# Substitutions in a nanobody designed against an AlpA family regulator

The target is an AlpA family transcriptional regulator from Hyphomicrobiales.

Target sequence: MTNFDQTKIGETGMNSTPYLTGPQVQQRFGISEMSLWRWANDDSLQFPKPMKIRGRKFYRLDEIERWEREQMEARA

Starting nanobody, numbered sequentially along the chain: QLQLVESGGGLVQAGGSMRLSCAASGTIDDYSFGWHRQAPGKQRELVAKIVFVRTTYDDSVKGRFTISRDNTKNTVYLQMNSLKVEDTAVYYCAARHLSRSGYEYWGQGTQVTVSS

All structures and outcomes described here come from computation, and none is an experimental measurement.

## 1. G34E

The CDR1 substitution G34E is predicted to be harmless, ranking level with the template (the best design so far, here the starting nanobody). The glycine only grazes target A76, and the glutamate only grazes target R75. Nearby, the hydrogen bond to the backbone of target R75 passes from binder R96 to binder K49, but the added charge forms no salt bridge. The substitution is not kept.

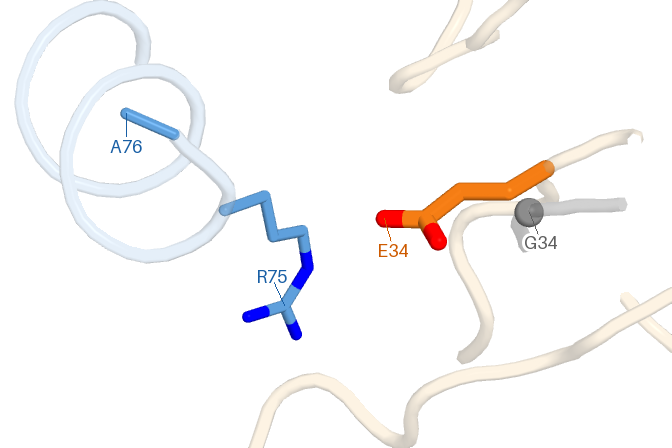
G34E beside target R75 and A76, with the old side chain in gray, the new one in orange and target residues in blue. These views use one predicted model apiece and draw its polar contacts as dashes; only those that persist from model to model count as bonds in the text.

## 2. F52Y+S99V

With F52Y+S99V, the candidate comes out far behind in the prediction. In the template, F52 of CDR2 sits among target F29, W39, W67, E68 and Q71, while S99 of CDR3 rests against target S44. The candidate has no reliable modelled pose. A tyrosine hydroxyl may be hard to accommodate in this largely aromatic pocket, although its effect cannot be separated from that of the valine. Both are discarded.

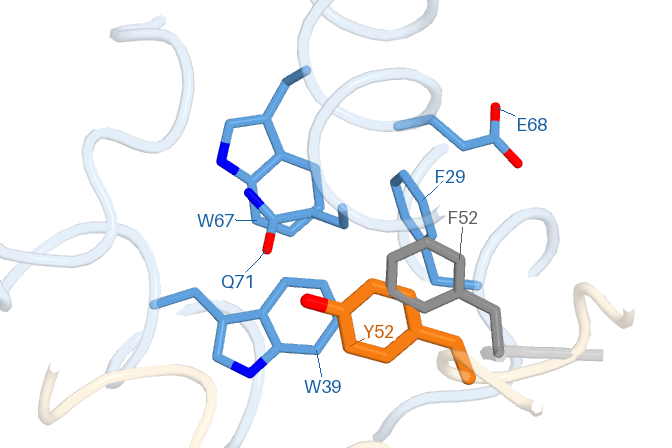
F52Y among target F29, W39, W67, E68 and Q71.

## 3. E104F

E104F, in CDR3, leaves predicted binding essentially unchanged. The glutamate forms a salt bridge with target R75, whereas the phenylalanine finds no lasting contact. This ion pair therefore seems dispensable, perhaps because water competes well for both charges. The template retains E104.

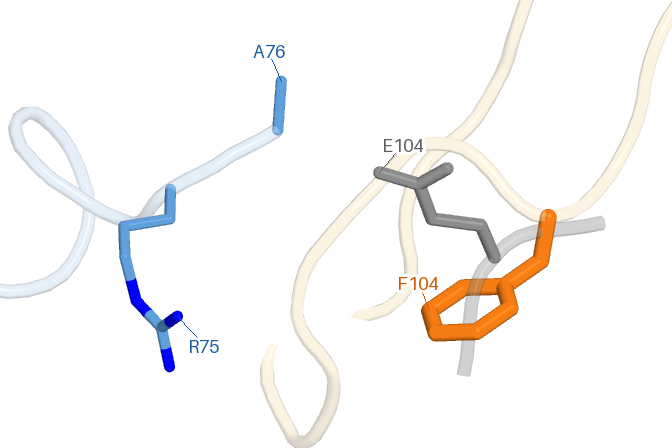
E104F near target R75 and A76.

## 4. D29Y

The candidate carrying D29Y in CDR1 comes out level in the prediction. The aspartate lies against target I31 and S35 and hydrogen-bonds to S35 and the backbone of target S32. The tyrosine instead leans on target R38 and W39, with a hydrogen bond from its own backbone to W39.

Binder D30 meanwhile loses its bonds to those two residues and lies near the like charge of target D42. The new contacts appear to do no more than replace the old ones, and D29 stays.

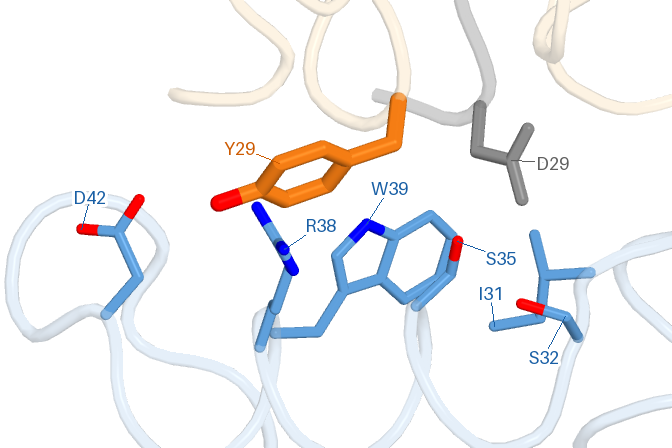
D29Y with target I31, S32, S35, R38, W39 and D42.

## 5. D29L+D30S

D29L+D30S is predicted to impair binding. In the template, D29 hydrogen-bonds to target S32 and S35, while D30 forms a salt bridge with target R38 and a hydrogen bond with target W39. Without the two carboxylates, the nanobody cannot be placed with confidence. A leucine side chain makes no hydrogen bonds and serine has no charge, so either could contribute to the loss. Neither is carried forward.

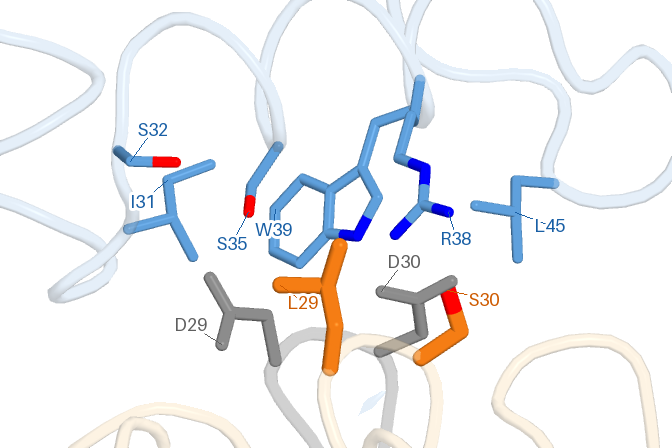
D29L+D30S with target I31, S32, S35, R38, W39 and L45.

## 6. S99Y

In CDR3, S99Y is predicted to be harmless. The serine's contact with target S44 gives way to a tyrosine contact with target L45, which binder L98 now also reaches. Elsewhere, binder R96 loses its hold on target A76 and the R75 backbone, and binder R100 loses a hydrogen bond to target Q46. The added nonpolar contact may simply offset these losses, and the template is unchanged.

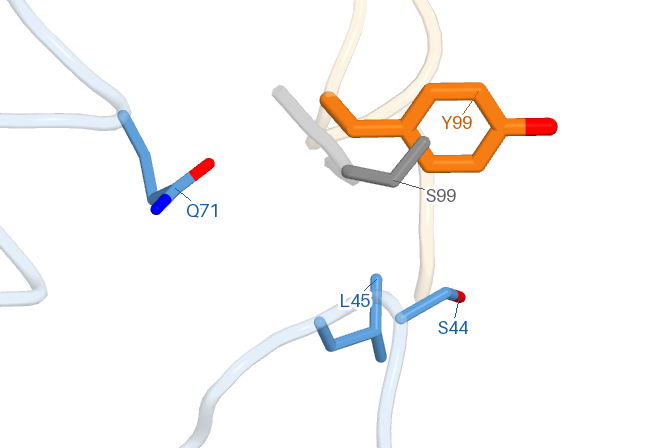
S99Y beside target S44, L45 and Q71.

## 7. F52S+L98A

The pair F52S+L98A is predicted to be very harmful. Binder F52 occupies the aromatic pocket, and binder L98 joins it from CDR3 in contacting target W39 and Q71. With both side chains shortened, no dependable pose emerges. The likely cause is the loss of nonpolar bulk around target W39, though the share of each substitution is unknown. The template keeps both larger residues.

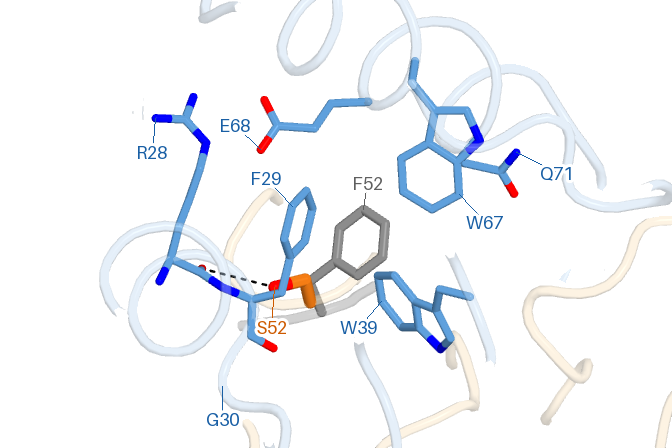
F52S surrounded by target F29, W39, W67, E68, Q71 and their neighbours.

## 8. K49Y

K49Y, in CDR2, comes out neither ahead nor behind in the prediction. The lysine touches target A76, and the tyrosine lies against both R75 and A76, while binder R96 loses its hydrogen bond to the target R75 backbone. Broader contact with the target's C-terminus seems to bring no net benefit here, and the tyrosine is not adopted.

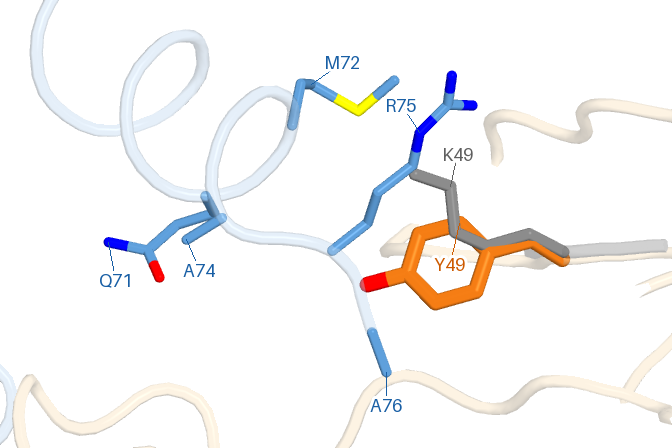
K49Y near target Q71, M72, A74, R75 and A76.

## 9. F52L+V53T

F52L+V53T, in CDR2, is predicted to improve binding greatly. The leucine contacts the same target residues as the phenylalanine: F29, W39, W67, E68 and Q71. The threonine, like the valine before it, only brushes target R28 and F29. Binder R54 is no longer close to the like charge of target R28, binder N71 settles against target G30, and binder K49 replaces R96 in bonding to the target R75 backbone.

A smaller, more flexible hydrophobic residue may fit the pocket with less strain, and threonine may suit its partly exposed rim. Neither is tested alone, so the gain belongs to the pair. This candidate becomes the template.

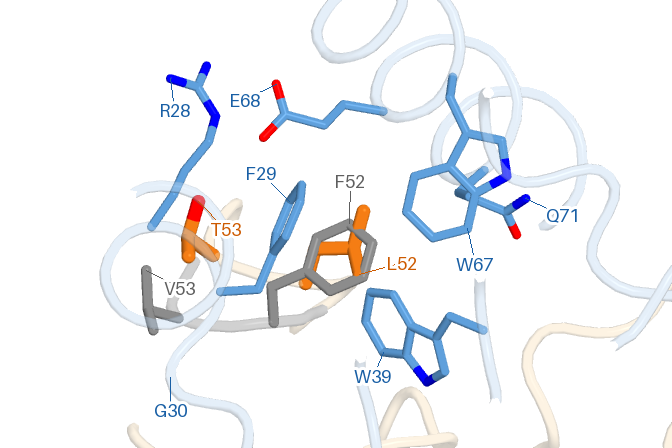
F52L+V53T with target R28, F29, G30, W39, W67, E68 and Q71.

## 10. E104G

On the new template, E104G is predicted to be harmless. Here E104 already lacks a persistent contact with the target, and the glycine makes none either. Together with E104F, this suggests that the side chain at this position contributes little. The substitution is not retained.

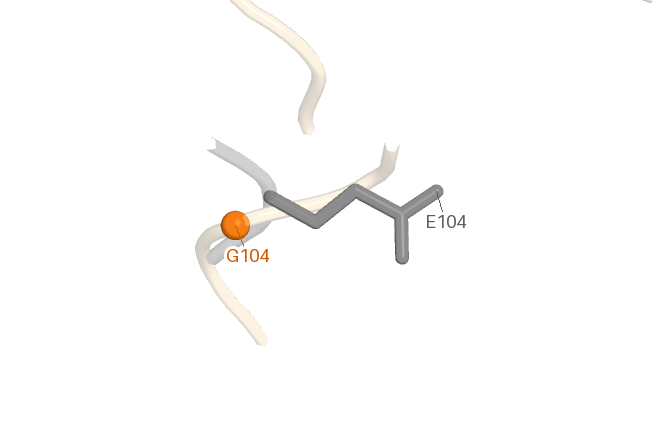
E104G, with no target residue close enough to be drawn.

## 11. L98F+S99G

The CDR3 candidate L98F+S99G comes out behind in the prediction. Binder L98 rests on target W39 and hydrogen-bonds through its backbone to target R75. The phenylalanine reaches target W39, L45 and W67 but lacks that bond, and the glycine gives up the serine's contact with target S44. Binder K49 also loses its bond to the target R75 backbone.

The larger ring may displace the loop, or the glycine may make it too flexible. Despite the wider nonpolar contact, the pair is set aside.

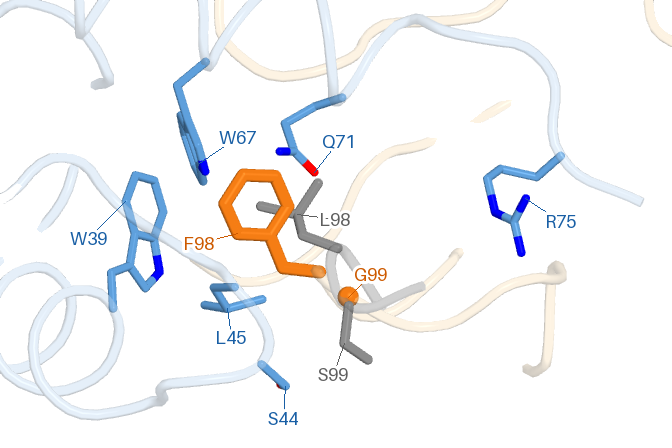
L98F+S99G with target W39, S44, L45, W67, Q71 and R75.

## 12. D29V+L98Q

D29V+L98Q is predicted to impair binding severely, and the candidate's position on the target is uncertain. Valine cannot reproduce the aspartate's hydrogen bonds to target S32 and S35, and glutamine puts a polar amide where leucine meets target W39. Either change could account for the result, since each alters a different part of the interface. The template stands.

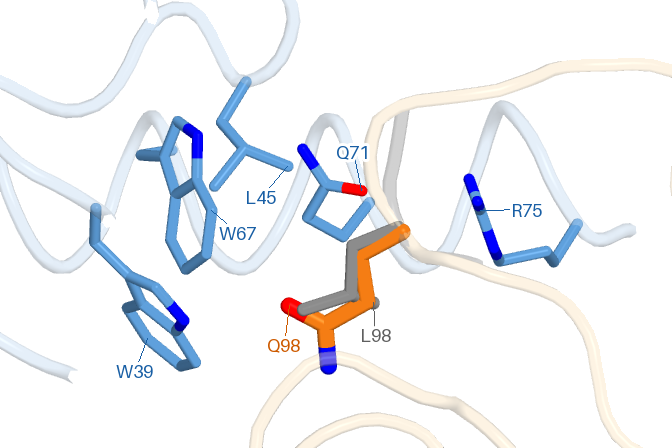
L98Q, with the candidate laid onto the template's pose, near target W39, L45, W67, Q71 and R75.

## 13. D29S

On its own, D29S comes out far behind in the prediction. No trustworthy pose is obtained, so the serine's contacts are unknown. It is plausibly too short to span target S35 and the S32 backbone as the carboxylate does, and too small to make the alternative contacts that tyrosine finds on the earlier template. This single substitution shows that the prediction is sensitive to binder position 29, and the aspartate remains.

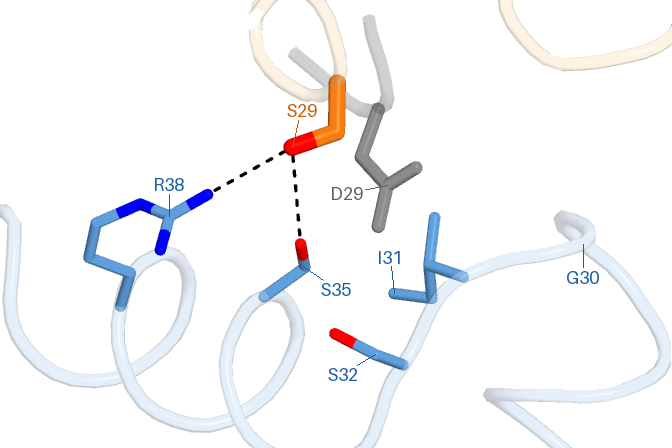
D29S beside target G30, I31, S32, S35 and R38.

## 14. D30E

The CDR1 substitution D30E is predicted to be harmful. The aspartate pairs with target R38 and hydrogen-bonds to target W39. The glutamate makes neither bond, lying instead against target W39 and L45 with its charge near target D42. Binder D29 also loses its bond to the target S32 backbone. One extra methylene apparently carries the charge from a complementary site to a repulsive one, and D30 is retained.

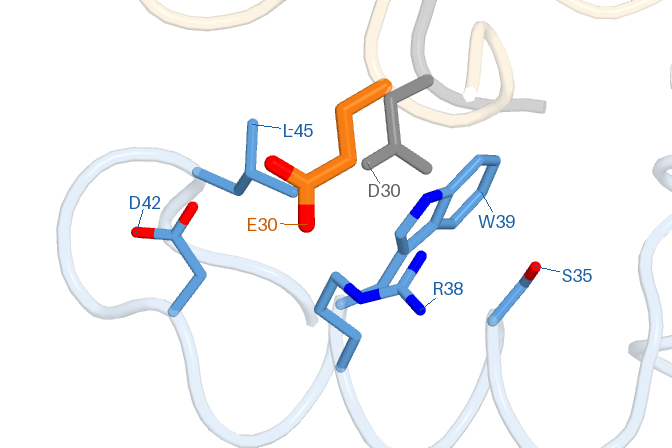
D30E among target S35, R38, W39, D42 and L45.

## 15. K49D

The charge reversal K49D is predicted to be helpful. The lysine hydrogen-bonds to the backbone of target R75, whereas the aspartate lies against that arginine and forms a salt bridge with it. Binder L98 also gains a contact with target Q71. Tyrosine at position 49 touches the same arginine without benefit on the earlier template, so the complementary charge is the likelier source of the gain. K49D enters the template.

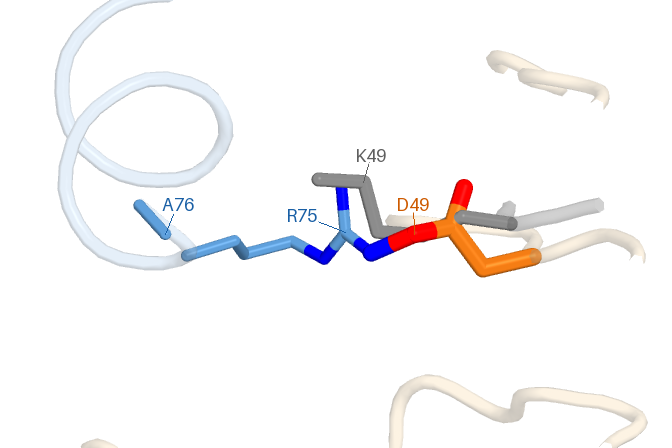
K49D beside target R75 and A76.

## 16. S32N

With S32N in the binder's CDR1, the candidate comes out ahead in the prediction. The serine scarcely reaches target R75, and the asparagine has no stable target contact. Binder L98 shifts from target Q71 to L45, binder N71 again lies against target G30, and binder S99 leaves target S44. These contacts do not clearly explain the gain, which may reflect an indirect effect on loop shape. The substitution is kept.

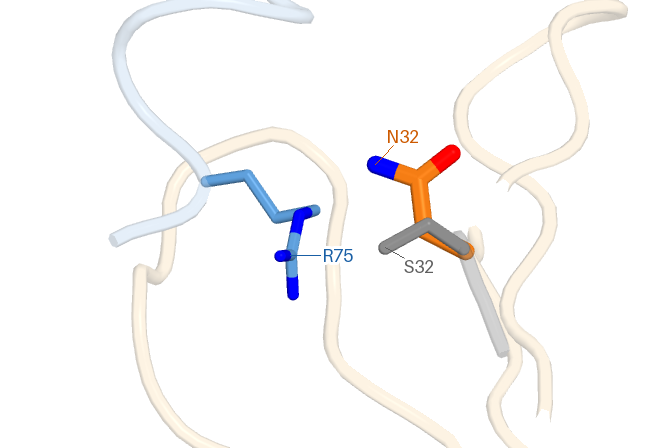
Binder S32N near target R75.

## The resulting design and the target's preferences

The best design carries S32N+K49D+F52L+V53T. It comes out far ahead of the starting nanobody in the prediction, and its interface is modelled with confidence.

Final sequence: QLQLVESGGGLVQAGGSMRLSCAASGTIDDYNFGWHRQAPGKQRELVADIVLTRTTYDDSVKGRFTISRDNTKNTVYLQMNSLKVEDTAVYYCAARHLSRSGYEYWGQGTQVTVSS

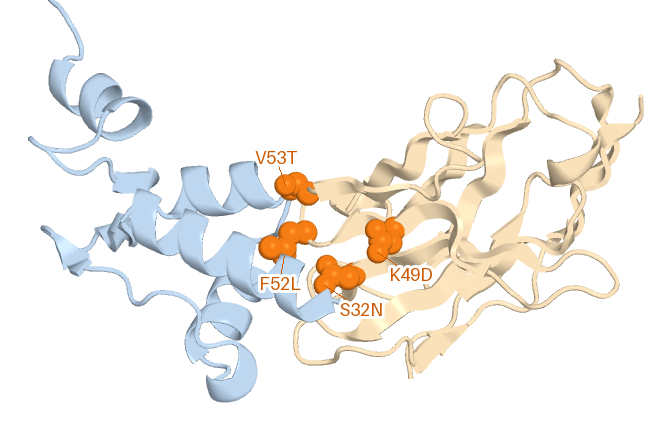
The whole final complex, with the target in pale blue, the binder in pale orange and the side chains that differ from the start as orange spheres.

The predictions favor a hydrophobic centre built from medium-sized side chains. Binder L52, introduced together with T53, fills the pocket lined by target F29, W39 and W67. Binder L98 covers target W39 and L45, and binder V51 lies along target Q71, M72 and R75. Candidates with tyrosine or serine at 52, or alanine, glutamine or phenylalanine at 98, all fall behind, though each carries a second substitution.

Around this centre, the predictions favor precisely placed aspartates: binder D29 for target S35 and the S32 backbone, binder D30 for target R38 and W39, and binder D49 for target R75. Asparagine is preferred to serine at binder position 32 for reasons that remain unclear, while the single substitutions tried at 34, 99 and 104 make little difference. Negative charge thus seems useful where it meets a partner at the right distance. The clearest changes to avoid in the binder are shortening D29 to serine and lengthening D30 to glutamate, which brings its charge close to target D42.